# Side-chain requirements of a nanobody interface with a DUF5071 protein

## The starting interface

The starting design was a 120-residue nanobody modelled against a helical face of a DUF5071 domain-containing protein from Bacillales.

Target sequence: MDVRELIPEHKSDFERIEKLKNRDIESIRPIIPELMQWLQDSNWPIAFDVREILLPFNKDLLPHIRYVLNTSDGEWKYFLLTDFVSQLPKETIAELEHELIQITSNPSESDKYSEVDEAAQHILNSLYG

Starting nanobody sequence: EVQLVESGGGLVQPGGSLRLSCTTSTSVSPFIFLGWYRQAPGKQRELVASILKSGRTYYADSMKGRFTISRDNARNTVFLEMNNLTTEDTAVYYCNAFQLLSKSSSAAYWGQGTQVTVSS

Here is the predicted structure of the unmutated complex.
Amino acid sequence: MDVRELIPEHKSDFERIEKLKNRDIESIRPIIPELMQWLQDSNWPIAFDVREILLPFNKDLLPHIRYVLNTSDGEWKYFLLTDFVSQLPKETIAELEHELIQITSNPSESDKYSEVDEAAQHILNSLYG
Amino acid sequence: EVQLVESGGGLVQPGGSLRLSCTTSTSVSPFIFLGWYRQAPGKQRELVASILKSGRTYYADSMKGRFTISRDNARNTVFLEMNNLTTEDTAVYYCNAFQLLSKSSSAAYWGQGTQVTVSS
Repeated sequence: MDVRELIPEHKSDFERIEKLKNRDIESIRPIIPELMQWLQDSNWPIAFDVREILLPFNKDLLPHIRYVLNTSDGEWKYFLLTDFVSQLPKETIAELEHELIQITSNPSESDKYSEVDEAAQHILNSLYG
Repeated sequence: EVQLVESGGGLVQPGGSLRLSCTTSTSVSPFIFLGWYRQAPGKQRELVASILKSGRTYYADSMKGRFTISRDNARNTVFLEMNNLTTEDTAVYYCNAFQLLSKSSSAAYWGQGTQVTVSS
């Protein structure tokens, strides 16, 4: 079965979530970008499960995280930082340090509005102390 | 209060080199980021190079291979070595430092800037 048929179709698509959980992790890798879309709002019922499916990819998530951080979607960035990036290993989070510092010290207007600068600072504090 | 003082700017011919220095009034050890920005007339301030507390460096694409950032913690100084300069590098260069103060606050510090002028 094509793994693209397992991309969730709505915010409560637990049927597809369960099928994804039963797949070999390497077969999921091609749809990481599509799964990241389901992290736009941590209040979506499947958001927790999608994070759990993605976290094992660890450093392979960095290009996808950087993609989101370079958008103007402040709410997506906020939830990504507070509920997803914060759960990565410290050595993986440290790879994002430059981006986190730029968001904290030089936030865009959307970053300020959605408190992305505050979320970034919180993660930086976890790295240093 | 933290103060940053830049020096080493001046007039240089195209193809020339300059070394900028930024001395901090306090130890650099609390800064998680030390960087050089520049601003040409009518343009936005842009990041040129930075060095993190870990020693990791970053360079803007147009500066790669021409500029080198480094620091001397014993002298509380950060450097920007600029080589193969062109007229497009003409700008005021600012030193910047960033530190975390608490779980919910941080501070950025800026120098007054040093003028670099590249002209024949």

All structures were predicted, and every statement about binding rests on computed assessments of those structures rather than on measurement. Residues are numbered sequentially along each chain, without an antibody numbering scheme.

In CDR1, Ile32 lay against the target's Ile101 and Tyr128, and Phe33 against its His98 and Ile101. In CDR2, Ser50 hydrogen-bonded to target His98, Tyr58 rested on that histidine, Leu52 met Glu97, and Arg56 engaged Glu95 and the backbone of Ala94. In CDR3, Phe98 covered the target's Ile101, Thr104 and Ser105, while Leu100 covered its Leu124, Asn125 and Tyr128. The loop's backbone also hydrogen-bonded to target Gln121 and Asn125.

A script chose the edits, and each mutant was built from and compared with the incumbent, the best design up to that point.

## CDR3 and CDR1 against the target helices

S105G, in CDR3, was predicted to be neutral. Binder Gly105 kept the serine's backbone hydrogen bond to target Gln121, an interaction that needs no side chain. The starting design remained the incumbent.

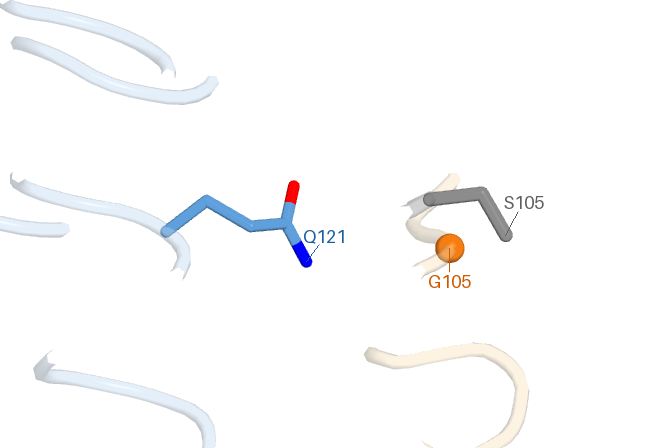
The S105G edit beside target Gln121, with the old side chain in gray, the new one in orange and target residues in blue. Only one of the repeated predictions is pictured each time, with dashes for its possible hydrogen bonds; a bond that most other predictions lack is treated as absent in the text.

With I32V, in CDR1, predicted binding was weaker. Valine still reached the target's Tyr128 but no longer its Ile101, and the salt bridge from binder Arg56 to target Glu95 also disappeared. Isoleucine's extra carbon probably helped it span the hydrophobic patch.

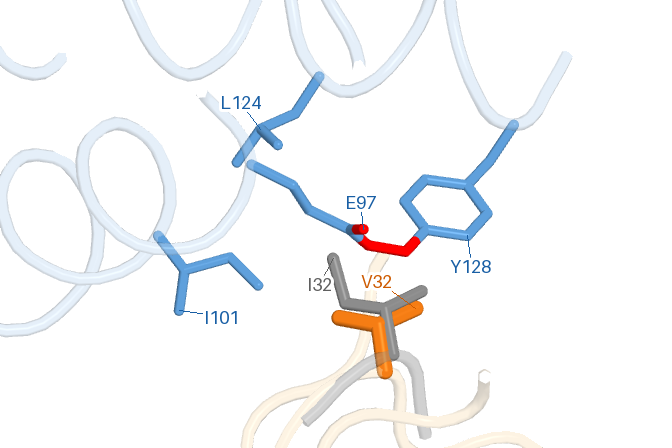
I32V with target Glu97, Ile101, Leu124 and Tyr128.

The CDR3 mutant F98T/K103R was predicted to destabilize the complex. Thr98 stayed against target Ile101 and hydrogen-bonded to target Ser105, but gave up Thr104, while binder Leu100 lost target Leu124. Arg103 preserved the lysine's backbone bond to target Asn125. Reduced nonpolar coverage was a plausible cause, although the edits were not separated.

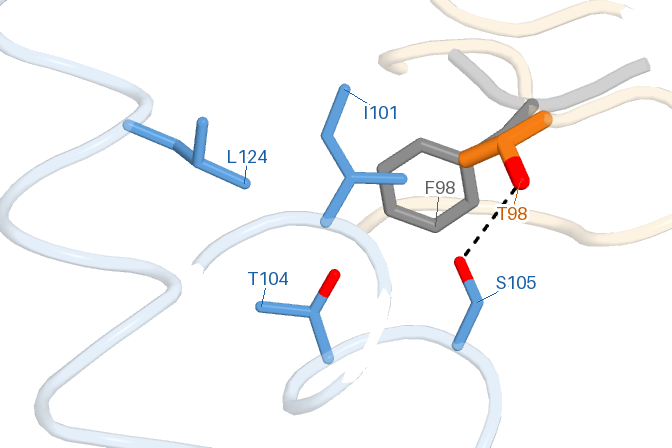
F98T with target Ile101, Thr104, Ser105 and Leu124.

F98N/S105A was far less likely to bind, by the model. No reliable arrangement of the complex emerged, so new contacts could not be read. Since binder position 105 had tolerated glycine, suspicion fell on the small polar amide replacing the ring over target Ile101, though alanine was not tested alone.

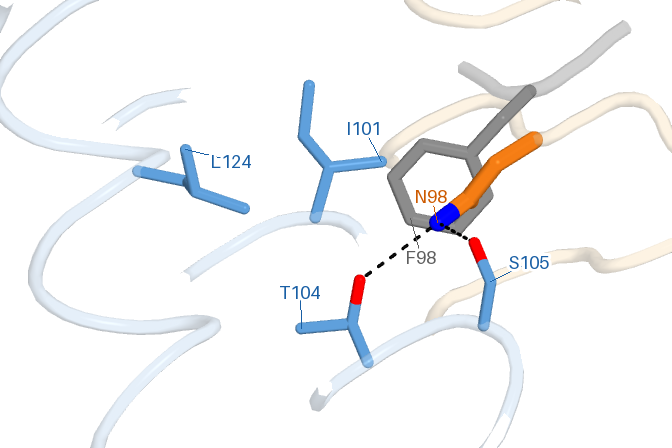
F98N with target Ile101, Thr104, Ser105 and Leu124.

S104H, in CDR3, left predicted binding essentially unchanged and was not retained. Serine had only grazed the target's Gln121 and Asn125, and histidine added an equally faint contact with His122, suggesting a peripheral position.

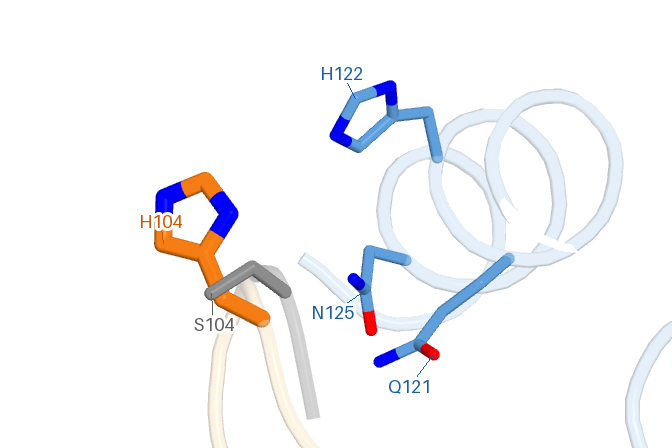
S104H with target Gln121, His122 and Asn125.

F98Q/L100S was computed to be highly unfavorable, and the model could not place the nanobody with confidence. Both hydrophobic CDR3 side chains covering the target surface from Ile101 to Tyr128 had become polar. That presumably removed much of the interface's core, but the share of each edit was unknown.

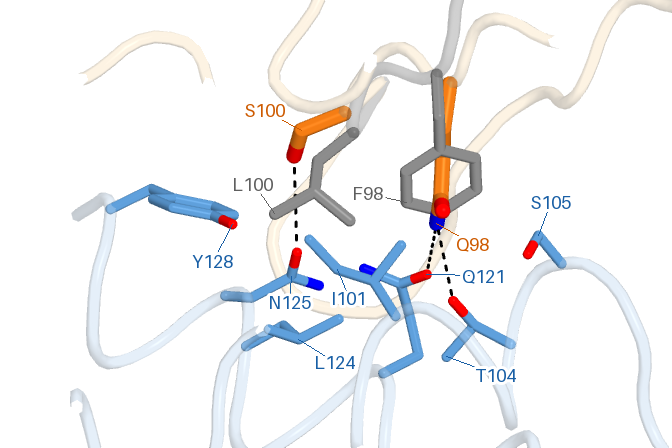
F98Q/L100S with target Ile101, Thr104, Ser105, Gln121, Leu124, Asn125 and Tyr128.

## CDR2 and CDR1 around target His98 and Ile101

Y58S, in CDR2, was predicted to have little effect, and the incumbent stood. Serine lay against target His98 as tyrosine had, so the aromatic ring appeared dispensable.

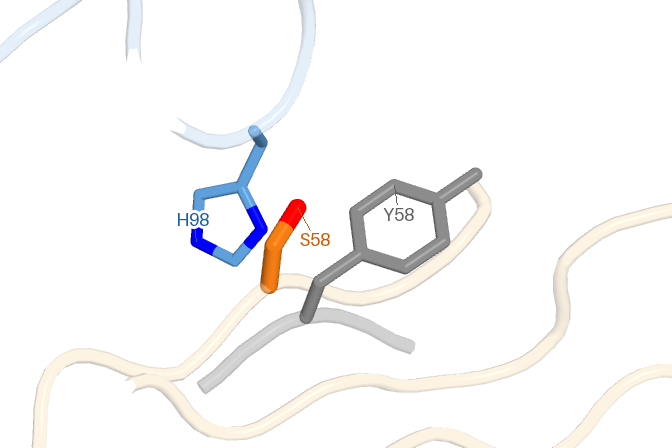
Y58S beside target His98.

I32D was predicted to be strongly deleterious, yielding no trustworthy binding geometry. It put a carboxylate where isoleucine had met the target's Ile101 and Tyr128. Shielding a charge from water against such residues is costly, which may explain why aspartate fared worse than valine.

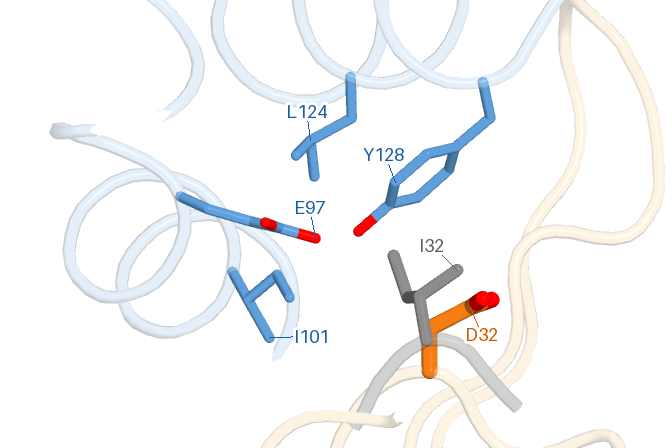
I32D with target Glu97, Ile101, Leu124 and Tyr128.

F33G, in CDR1, was predicted to stabilize the complex and became the incumbent. The phenylalanine's packing on target His98 and Ile101 gave way to a marginal contact with Ile101. However, the nanobody's framework now engaged the target's loop residue Asn106: Tyr37 leaned on it, and Arg45 formed backbone and side-chain hydrogen bonds with it. Removing the ring may have let the nanobody settle closer on that side.

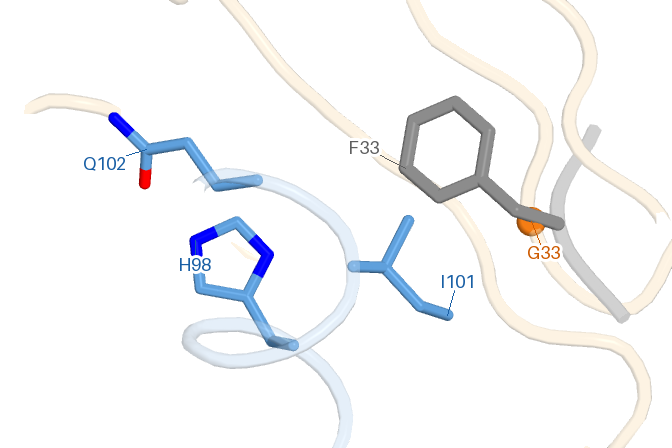
F33G with target His98, Ile101 and Gln102.

## The central face of CDR3

In the Gly33 background, L100T gave weaker predicted binding. Threonine retained target Asn125 but lost Leu124 and Tyr128. It was probably too short and polar to cover the hydrophobic residues that leucine had reached.

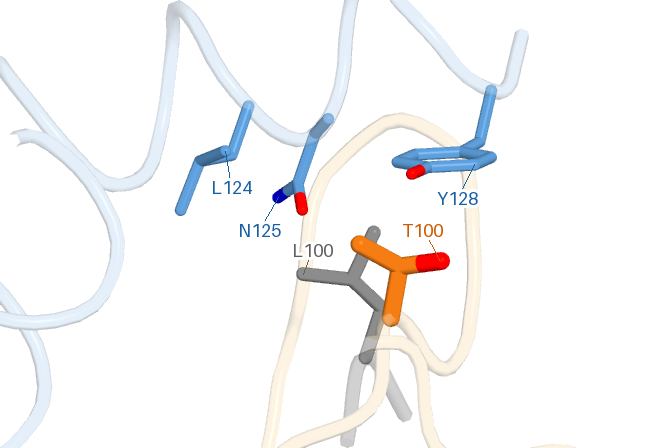
L100T with target Leu124, Asn125 and Tyr128.

F98W was computed to be unfavorable. In the incumbent, Phe98 contacted the target's Ile101, Thr104, Ser105 and Leu124, and tryptophan kept all but Ser105. Binder Tyr37 gained target Gln102, but binder Leu100 lost Leu124 and binder Ser106 lost Gln121. The larger ring seemed to disturb the rest of the loop.

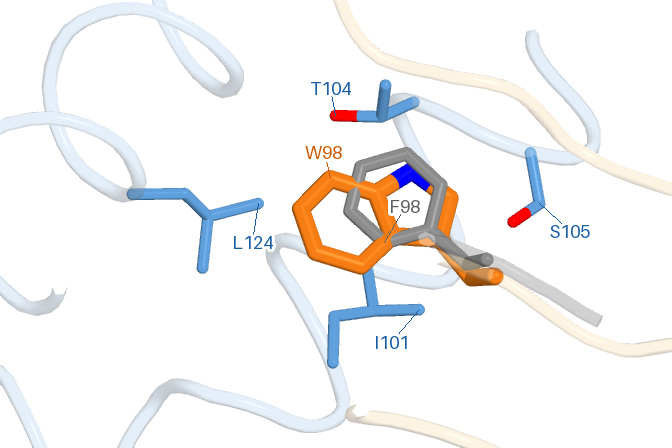
F98W with target Ile101, Thr104, Ser105 and Leu124.

N96E, at the base of CDR3, made binding less likely, by the model. Like asparagine, glutamate merely brushed target Ser105. Binder Ile32 gained target Leu124 and binder Ser105 regained its backbone bond to Gln121, but Tyr37 and Arg45 lost their hold on target Asn106. The longer, charged side chain may have shifted the nanobody, although its own contacts did not show how.

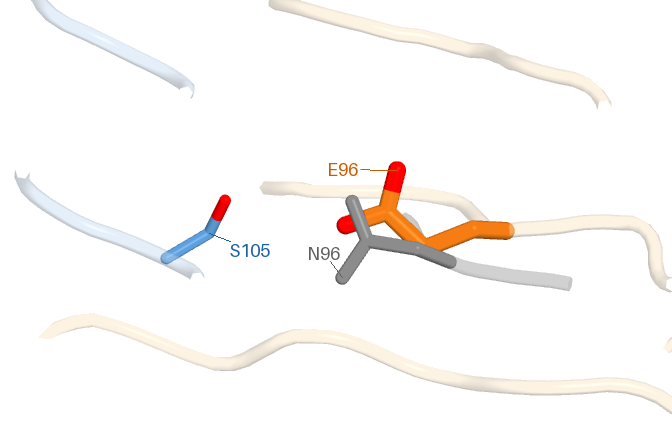
N96E beside target Ser105.

## CDR2 and the flanks of the interface

Y58G was predicted to be beneficial and joined F33G in the incumbent. Glycine scarcely reached target His98, but binder Leu52 now packed against that histidine, Arg56 bonded again to the backbone of target Ala94, and framework Trp110 met target Ser105. Serine had been neutral here while Phe33 was present, so the gain may have required complete removal of the side chain, the Gly33 background, or both.

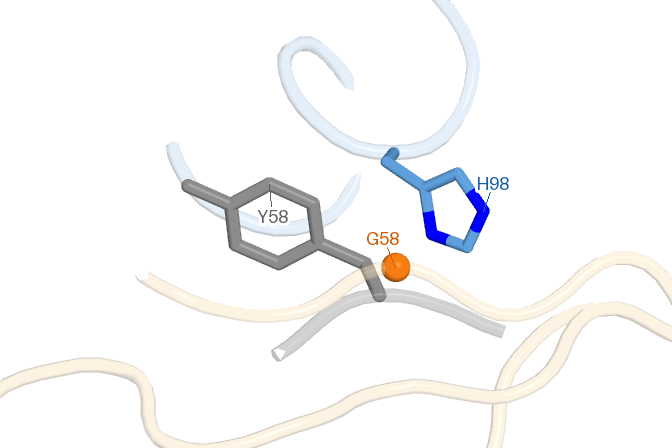
Y58G beside target His98.

S104T was computed to be neutral and was not carried forward. Binder residue 104 by now hydrogen-bonded to target Gln121 through its backbone, and threonine did the same. As with histidine earlier, the side chain seemed to matter little.

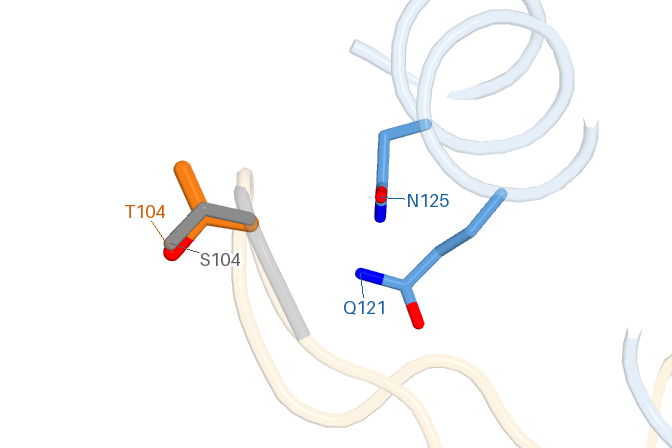
S104T with target Gln121 and Asn125.

For R56S/S105G, predicted binding was stronger, and this mutant became the incumbent. In place of arginine's bond to the backbone of target Ala94, Ser56 hydrogen-bonded to target His98 through both backbone and side chain. Binder Gly105, like the serine, only skimmed target Gln121 and Asn125, while binder Ser102 lost its backbone bond to Asn125. The earlier neutrality of S105G pointed toward Ser56 as the source of the gain, but neither edit was isolated in this background.

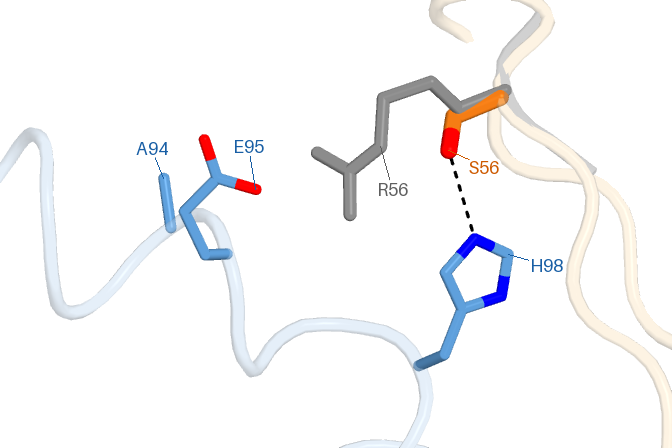
R56S with target Ala94, Glu95 and His98.

G33S/A108N, spanning CDR1 and CDR3, was predicted to destabilize the complex severely. Ser33 pressed on target Ile101. Asn108 kept alanine's packing on target Ser105 and added a hydrogen bond to its backbone, and binder Tyr37 also bonded to that serine. Meanwhile, binder Ser56 lost its backbone bond to target His98, and Trp110 lost target Ser105. Added bulk at either position may have spoiled a close fit, though the contacts did not fully explain so large a decline.

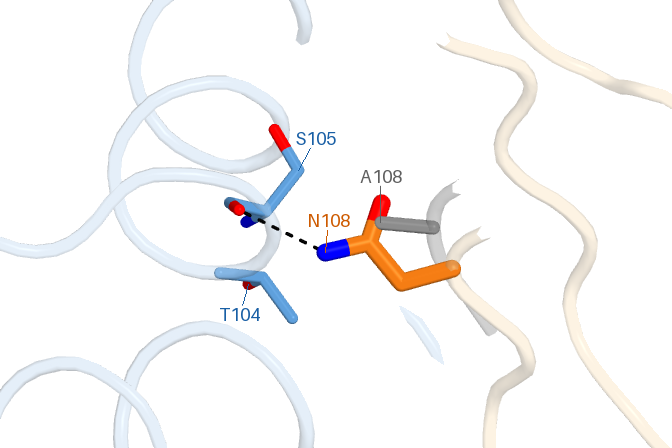
A108N with target Thr104 and Ser105.

F98W, made in this later incumbent, was predicted to be deleterious. Tryptophan kept the target's Ile101 and Leu124 and exchanged packing on Thr104 for a hydrogen bond. Binder Ile32 lost target Ile101, and Leu100 lost Leu124 and Asn125. In both backgrounds, the indole appeared to cost neighboring side chains their contacts.

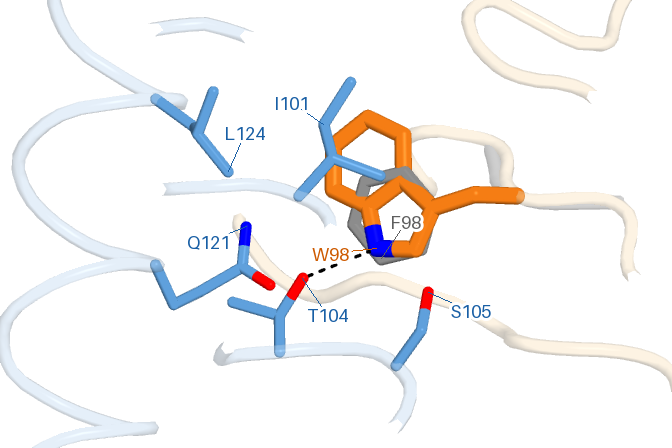
F98W with target Ile101, Thr104, Ser105, Gln121 and Leu124.

## The final complex and the target's preferences

The best design carried F33G/R56S/Y58G/S105G. Its predicted binding was far stronger than that of the starting design, and its interface was modelled with confidence.

Final nanobody sequence: EVQLVESGGGLVQPGGSLRLSCTTSTSVSPFIGLGWYRQAPGKQRELVASILKSGSTGYADSMKGRFTISRDNARNTVFLEMNNLTTEDTAVYYCNAFQLLSKSGSAAYWGQGTQVTVSS

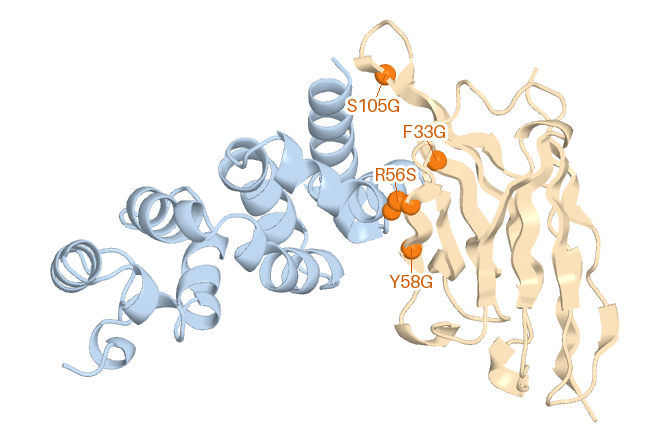
The whole final complex, with the target in pale blue, the nanobody in pale orange and the side chains that differ from the start as orange spheres.

The predictions favored a hydrophobic core of binder Ile32, Phe98 and Leu100 over the target's Ile101, Thr104, Leu124, Asn125 and Tyr128. Size mattered along with hydrophobicity, since valine at 32 appeared too short and tryptophan at 98 too large. Every mutant with a polar or charged residue at one of these positions was predicted to bind more weakly.

Around that core, the model preferred small side chains: glycine at binder positions 33 and 58, and probably serine at 56, which joined Ser50 and Leu52 around target His98. This arrangement seemed to let framework Tyr37, Arg45 and Trp110 reach the target's Ser105 and Asn106, with Leu47 against its Gln102. Binder positions 104 and 105, near target Gln121, tolerated the single edits tried and offered little on their own.

The predictions argued against altering the three core side chains, placing glutamate at binder position 96, or enlarging positions 33 and 108 together. They also gave no support to trading the close fit of the core and its flanks for additional hydrogen bonds.